Designing a nanobody against ribosomal protein bS6

A tryptophan lies on one of the strands of our site, with leucines, tyrosines and charged residues for company. The site belongs to small ribosomal subunit protein bS6 from Actinomycetota, and our binder is a nanobody. Every structure and binding effect here, however plausible, is computed rather than measured.

Target: MMIGYEILLMLDPELPDDRQEEIVARVREGIEGSGGSWGAHDVWGRRRLAYEIDHKAEGVYHLLTFDAEPEALAEVSRVLKITDGVMRHLAVKRTEATGPARPLETRVEHRQDSEDQATPVG

Starting nanobody: EVQLQASGGGLVQAGGSLRLSCAASRSNLIIVRMGWYRQAPGKQRELVASITLSGGTTYPDSVKGRFAISRDNAENTVYLQMNSLKPEDTAVYYCNTLVDDGRTFWGQGTQVTVSS

The two are predicted to dock like this:
Amino acid sequence: MMIGYEILLMLDPELPDDRQEEIVARVREGIEGSGGSWGAHDVWGRRRLAYEIDHKAEGVYHLLTFDAEPEALAEVSRVLKITDGVMRHLAVKRTEATGPARPLETRVEHRQDSEDQATPVG
Amino acid sequence: EVQLQASGGGLVQAGGSLRLSCAASRSNLIIVRMGWYRQAPGKQRELVASITLSGGTTYPDSVKGRFAISRDNAENTVYLQMNSLKPEDTAVYYCNTLVDDGRTFWGQGTQVTVSS
């Protein structure tokens, strides 16, 4: 079953542009090679982190969208975890917007391993 | 840390509209998903709407076509436009955020009451 996903990918700010493109291309190849569909690649650029990761105060963010089976996402995630220059990635399920295609402009977050475990702030 | 401030609830007649807002405090954390949940007395909390960084939205069938989620990047704020409100939409509405390190944060609830 194909599901819409997006990955927020945070790369080492010292990576050359061609190395960054290579990492993204491997993700795309993994998705398309497993029968998925590539969506978009949006580069957000260098941003200051809320806290240091590996002694770095900044990262370069890429937003990747695609449709894939859950197993393909799991394999892409596994590869990213062991790829030099990838500081962090977070994958979320994305639901198709009901209107015509448009530039994307939003942010999303999730904390618990299940949404039905949410606790209101007391 | 991300603090969430929800507003816009209130009392409205059936068929009416309300617009909820949830403003996130500024931080270097990237909010990758924002959502609205609701809980009526004696019921489980349920998802009402969510929106991702790429603009993907999710709605349960009970609100699809009546509710619309949107965001304002400049204000770090998410909105829920609620149209054609029904008494069964009466609940406490909570906003929630997922940030780029995988943590989630919840706002305080705002009461929505729809009278017949």

Numbering runs sequentially along each chain, not by an antibody scheme. Every mutation is in the nanobody, and each candidate is compared with the baseline, the best design so far.

1. Problem: In CDR1, the first binding loop, Arg33 rests against target Val108. True or false: Arg33→Glu weakens predicted binding. Solution: True, and greatly. Glu33 forms a salt bridge with target Arg107, but the nanobody shifts, losing hydrogen bonds from residues 52 and 53 to target Glu6 and Val32's contact with target Leu90. The new ion pair probably cannot repay those losses.

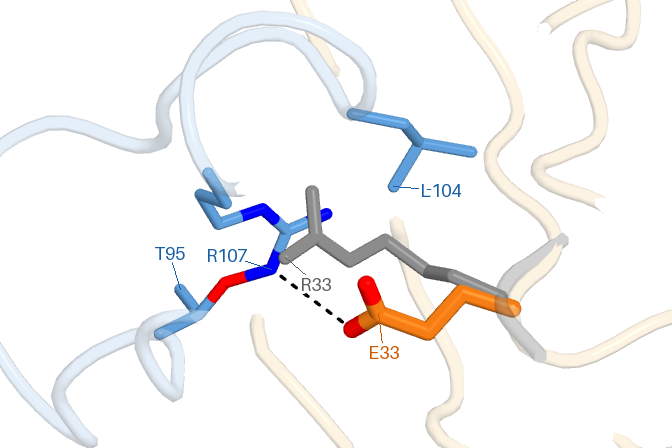
Arg33→Glu near target Thr95, Leu104 and Arg107, with the old side chain gray, the new one orange and target residues blue. Dashes in these pictures mark polar contacts in a single prediction; the description keeps to bonds found in a majority of the models.

2. Problem: Leu98, in CDR3, packs against target Leu90. Is the Leu98→Phe variant predicted to bind less well than the baseline? Solution: Yes, less well. The ring only grazes target Leu90 and Val92, the pose moves, and Asp101 loses its hydrogen bond to target Tyr51. A flat ring seems to fit here less snugly than leucine.

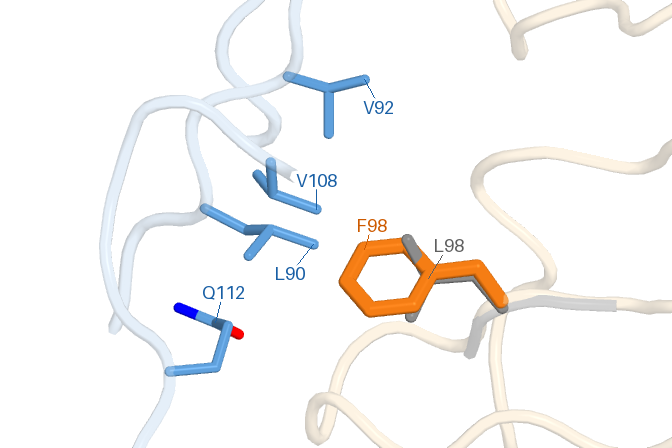
Leu98→Phe with target Leu90 and Val92.

3. Problem: Take the same leucine, lying on target Leu90. Does Leu98→His cost us any predicted binding? Solution: Yes, some is lost. Histidine meets target Leu104 instead, and Asp101 again loses target Tyr51, although Arg33 gains a salt bridge to target Glu96. A polar ring is probably a poor partner for Leu90.

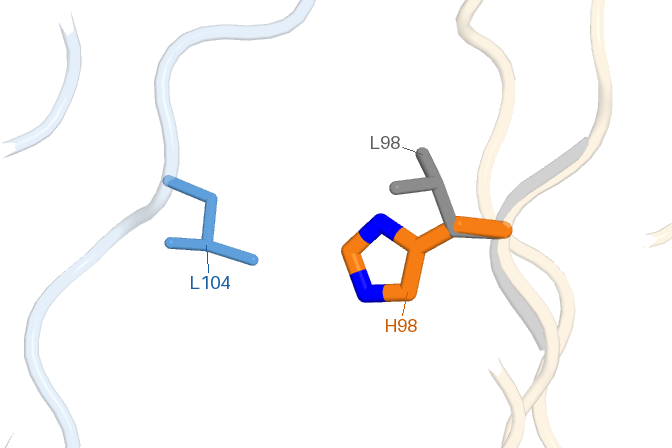
Leu98→His with target Leu104.

4. Problem: In CDR3, Thr97 has no steady target contact, while Asp101 packs against target Tyr51 and hydrogen-bonds to it. Tell me if Thr97→Asp + Asp101→Thr compromises predicted binding. Solution: It does, severely, and no reliable pose emerges. Losing the Tyr51 bond may matter, but we cannot separate the two mutations.

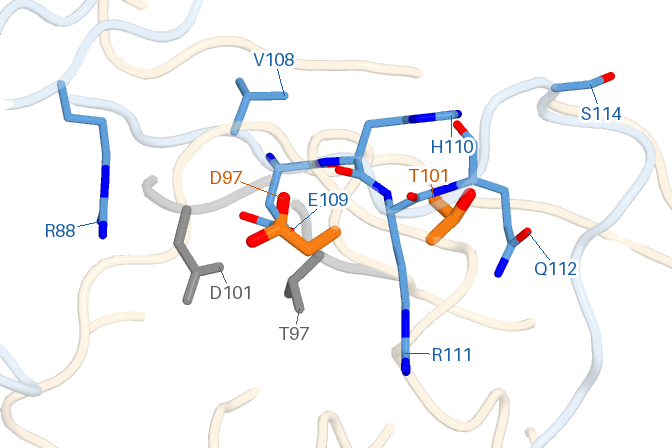
Thr97→Asp + Asp101→Thr laid onto the baseline pose, near target Arg88 and Val108 through Gln112.

5. Problem: Ile30 in CDR1 nestles against target Leu8, Trp44 and Tyr61; Gly56 in CDR2 brushes target Arg94 and Thr95. True or false: Ile30→Leu + Gly56→Leu makes a weaker predicted binder. Solution: True, far weaker, with no dependable placement on the target. The hydrophobic patch may need isoleucine's shape, or the loop may need glycine's flexibility.

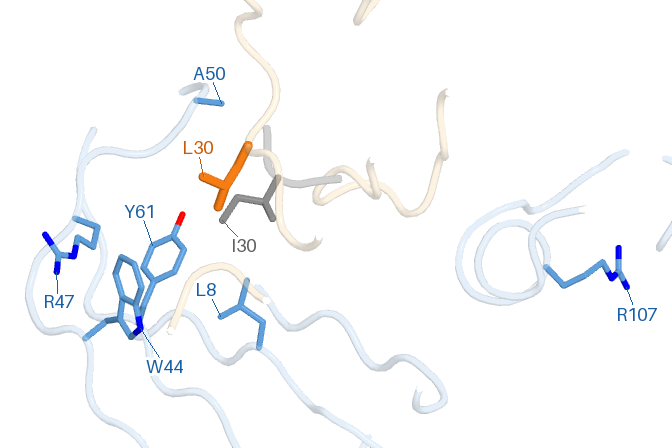
Ile30→Leu with target Leu8, Trp44 and Tyr61.

6. Problem: Asn28 in CDR1 touches target Ala50. Is the Asn28→Leu variant expected to bind less well than the baseline? Solution: No, it binds better in the model and becomes our baseline. With a shift in pose, leucine spans target Arg48, Leu49 and Ala50. It likely covers this stretch's nonpolar surface better than a polar amide can.

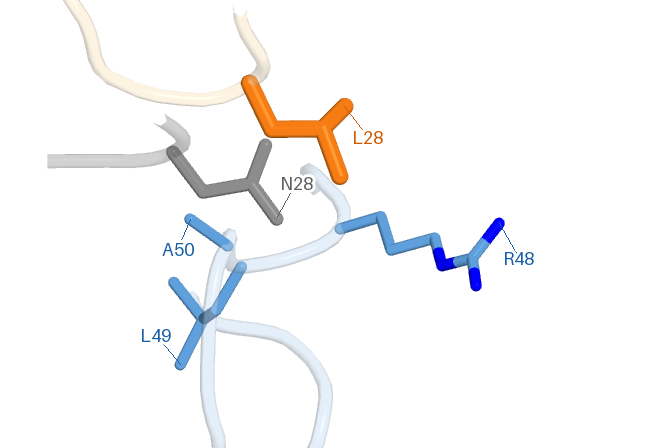
Asn28→Leu with target Arg48, Leu49 and Ala50.

7. Problem: Leu98 still sits on target Leu90. Does Leu98→Val cost anything in computed binding? Solution: Yes, binding drops. Valine touches target Thr106 instead, and Val32 loses target Leu8. Though hydrophobic, valine is one carbon shorter and apparently cannot take leucine's place on Leu90.

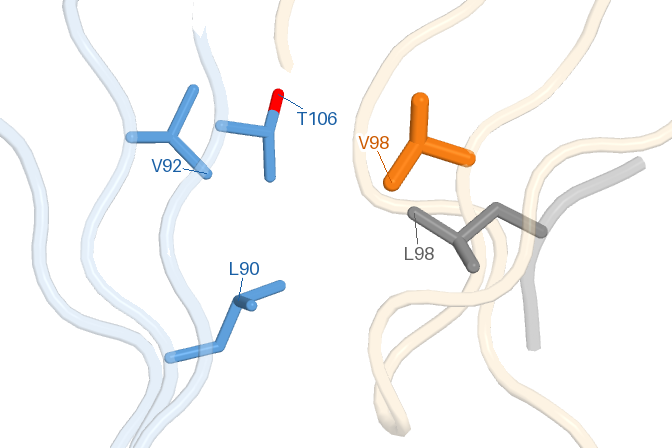
Leu98→Val with target Leu90, Val92 and Thr106.

8. Problem: Asp101 lies against target Tyr51 and hydrogen-bonds to it. Tell me if Asp101→Val compromises modelled binding. Solution: Yes, badly. The pose changes and valine rests on target Arg88 instead. Valine's side chain cannot accept a hydrogen bond, so this lone mutation suggests the carboxylate's hold on Tyr51 matters.

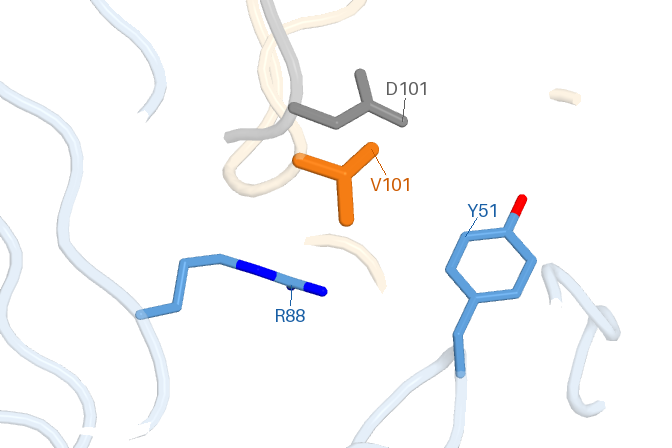
Asp101→Val with target Tyr51 and Arg88.

9. Problem: Gly102 in CDR3 just skims target Ala118. True or false: Gly102→Gln makes the nanobody a weaker predicted binder. Solution: True, it becomes weaker. Yet in the shifted pose glutamine reaches target Leu90, and nanobody Trp106 meets target Pro120. These gains do not explain the decline; perhaps the loop needs a backbone shape that glycine allows.

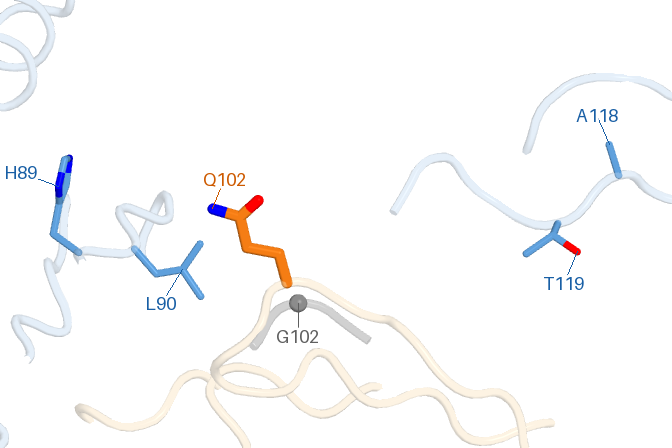
Gly102→Gln with target Leu90 and Ala118.

10. Problem: Return to Leu98 and its partner, target Leu90, now with Leu28 in place. Is the Leu98→Phe variant predicted to bind less well than this baseline? Solution: Yes, much less well, and its pose is uncertain. The gain in CDR1 does not rescue the ring, which supports a need for leucine's particular shape.

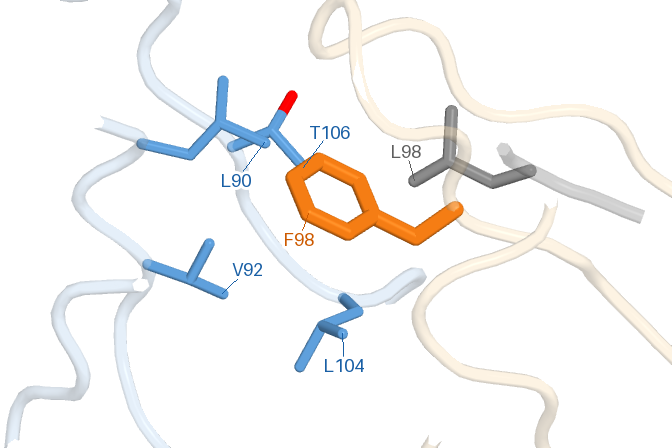
Leu98→Phe with target Leu90, Val92, Leu104 and Thr106.

11. Problem: Leu28 covers target Arg48, Leu49 and Ala50, while Thr58 in CDR2 touches target Glu96. Does Leu28→Ile + Thr58→Asn cost us predicted binding? Solution: Yes, it does. Asn58 contacts target Thr95 and hydrogen-bonds to the Glu96 backbone, but Ile28 misses target Arg48 and Val32 leaves target Leu8. Lost packing may outweigh the new bond, though neither mutation is isolated.

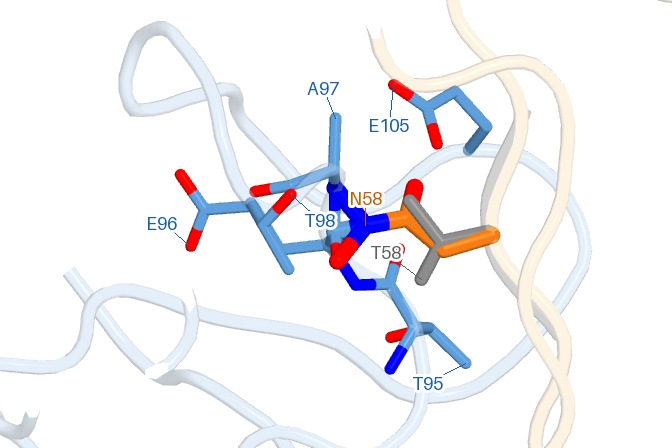
Thr58→Asn with target Thr95 and Glu96.

12. Problem: Asp100 in CDR3 hydrogen-bonds to target Tyr61. Tell me if Asp100→Met compromises predicted binding. Solution: No, it stays about level, and we keep the baseline. Methionine settles against target Leu8, Met10, Arg88 and His89, and Ser54 gains a hydrogen bond to target Arg94. These contacts plausibly offset the bond given up.

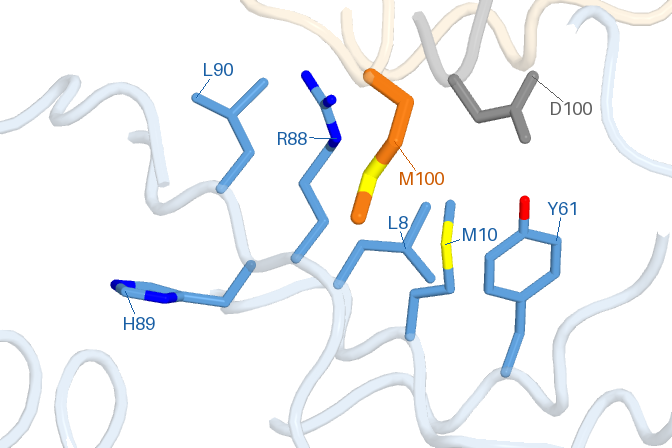
Asp100→Met with target Leu8, Met10, Tyr61, Arg88 and His89.

13. Problem: Val32 touches target Leu8 and Leu90. Leu53 packs on target Leu8, Trp44 and Leu63, its backbone bonding to target Glu6, and Asp100 bonds to target Tyr61. True or false: Val32→Ile + Leu53→Val + Asp100→Arg weakens predicted binding. Solution: True, drastically, leaving no trustworthy pose. Shortening residue 53 could leave a gap, or Arg100 could repel target Arg88, but we cannot single out a cause.

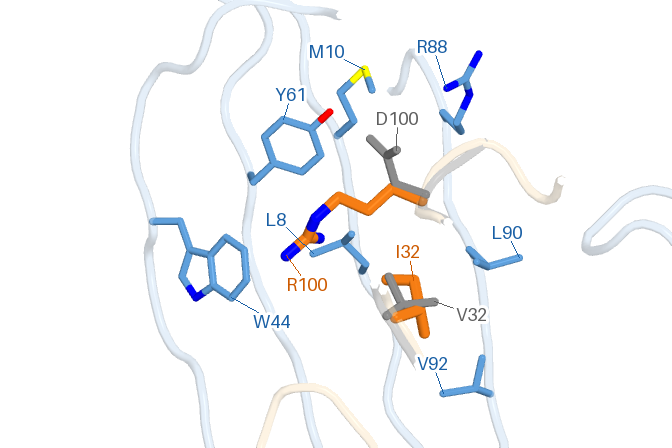
Asp100→Arg + Val32→Ile laid onto the baseline pose, with target Leu8, Tyr61, Arg88 and Leu90.

14. Problem: Leu28 lies along target Arg48, Leu49 and Ala50. Is the Leu28→Ala variant expected to bind less well than the baseline? Solution: Yes, less well. Alanine reaches only target Ala50, as asparagine did. Being nonpolar is apparently not enough; the side chain also needs leucine's reach.

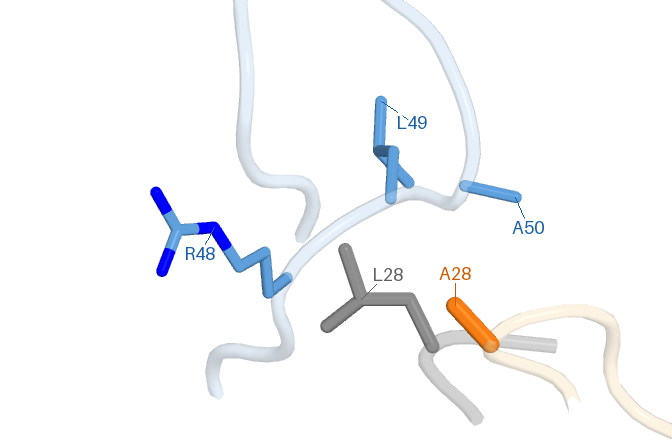
Leu28→Ala with target Arg48, Leu49 and Ala50.

15. Problem: Leu29 in CDR1 touches target Ala50; in CDR2, Thr52 hydrogen-bonds to target Glu6 and Thr58 touches target Glu96. Does Leu29→Phe + Thr52→Val + Thr58→Leu cost us predicted binding? Solution: No, it gains binding, and all three mutations enter the baseline. Phe29 adds target Tyr51, Val52 packs against target Glu6, Val92 and Arg94, and Leu58 meets target Thr95. Val32 trades target Leu8 for Val92. Broader packing probably outweighs the lost hydrogen bond, though the credit belongs to the set.

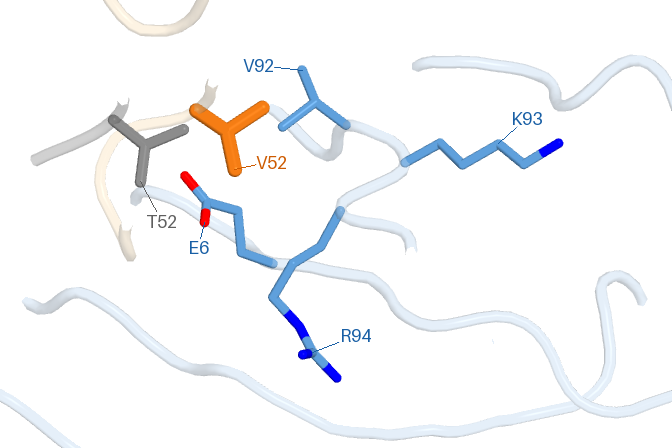
Thr52→Val with target Glu6, Val92 and Arg94.

16. Problem: Phe29 rests on target Ala50 and Tyr51. Tell me if the reversal Phe29→Leu compromises computed binding. Solution: No, binding is essentially intact, and the baseline keeps Phe29. Leucine retains only target Ala50, so the ring's contact with Tyr51 seems dispensable. The previous gain therefore probably comes from Val52, Leu58 or both.

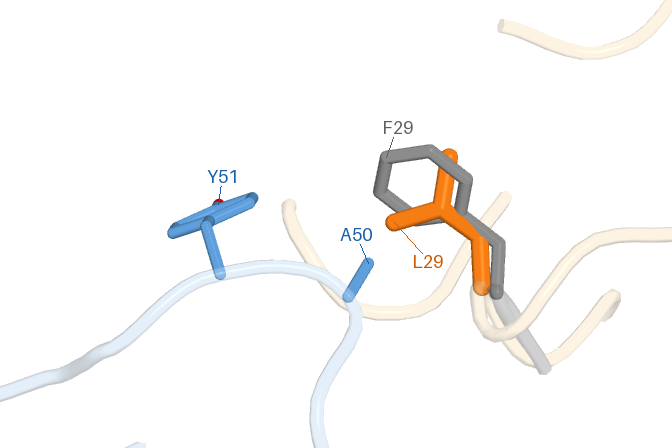
Phe29→Leu with target Ala50 and Tyr51.

17. Problem: In CDR2, Thr57 only brushes target Arg94 and Thr95, and Tyr59 has no lasting target contact. True or false: Thr57→Gln + Tyr59→Gly makes a weaker predicted binder. Solution: False, it becomes stronger, and we carry both forward. Gln57 forms a backbone-to-backbone hydrogen bond with target Arg94, while Gly59 grazes target Glu96. The pair may let the two backbones settle together, but neither is tested alone.

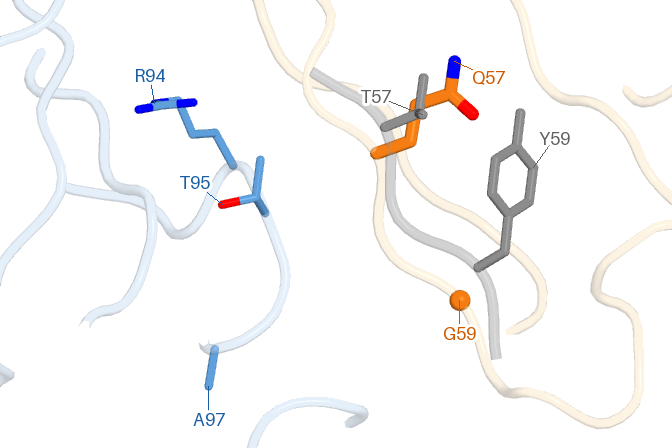
Thr57→Gln + Tyr59→Gly with target Arg94, Thr95 and Ala97.

18. Problem: Arg33 now forms a salt bridge with target Asp116, and Gly56 lightly touches target Arg94. Is the Arg33→Gly + Gly56→Ala variant predicted to bind less well than the baseline? Solution: Yes, far less well. Gly33 holds no steady contact. Ala56 presses on target Arg94, while Val52 loses its packing there and Gln57 its backbone bond. The missing charge, crowding by the new methyl group, or both could be responsible.

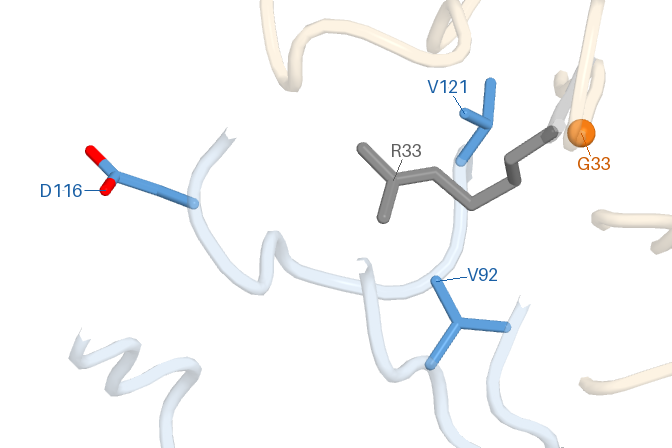
Arg33→Gly with target Val92, Asp116 and Val121.

19. Problem: Val32 packs against target Leu90 and Val92, and Leu58 now lies along target Lys93, Thr95 and Glu96. Does Val32→Leu + Leu58→Tyr cost us predicted binding? Solution: Yes, binding is lost. Both residues keep their partners, with Leu32 adding target Leu8 and Tyr58 adding target Leu104. The contacts do not explain the loss, though the extra bulk may push the nanobody into a poorer pose.

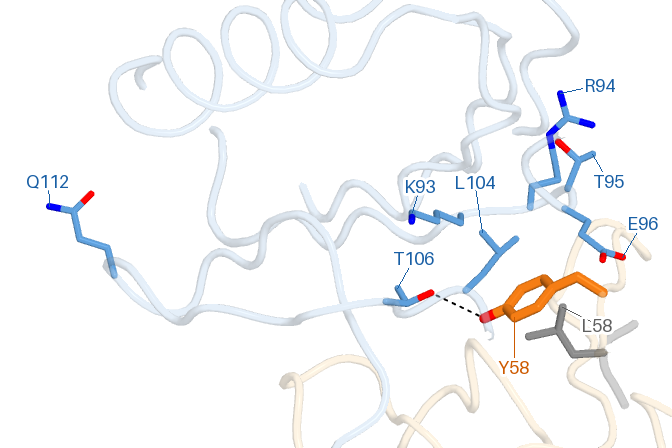
Leu58→Tyr with target Lys93, Thr95, Glu96 and Leu104.

The best design overall is candidate 17, which carries Asn28→Leu + Leu29→Phe + Thr52→Val + Thr57→Gln + Thr58→Leu + Tyr59→Gly. It is predicted to bind far better than the starting nanobody, with a confidently modelled interface.

Final nanobody: EVQLQASGGGLVQAGGSLRLSCAASRSLFIIVRMGWYRQAPGKQRELVASIVLSGGQLGPDSVKGRFAISRDNAENTVYLQMNSLKPEDTAVYYCNTLVDDGRTFWGQGTQVTVSS

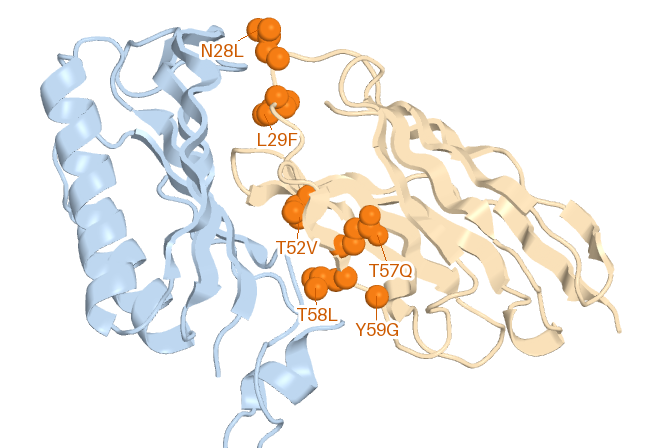
The final complex, with the target pale blue, the nanobody pale orange and side chains that differ from the start as orange spheres.

So what does this target want? The predictions favor well-fitted aliphatic side chains: Leu28 along target Arg48 to Ala50, and Leu98 on target Leu90. Ile30 and Leu53 cover the patch around target Leu8 and Trp44, and Val32 meets target Leu90 and Val92, although these three are never varied alone. In CDR2, the favored combination places Val52 and Leu58 along the target's Val92 to Glu96 stretch, with Gln57 and Gly59 accompanying a backbone bond to target Arg94.

Among polar contacts, the predictions favor keeping Asp101 on target Tyr51, Arg33 near target Asp116, and the hydrogen bonds from Leu53 and Ser54 to target Glu6. Position 29 accepts leucine or phenylalanine, and position 100 aspartate or methionine. The models argue against rings or valine at 98, alanine at 28, glutamate at 33, valine at 101 and glutamine at 102. More tentatively, since these come only in combinations, they discourage enlarging Val32 or Gly56.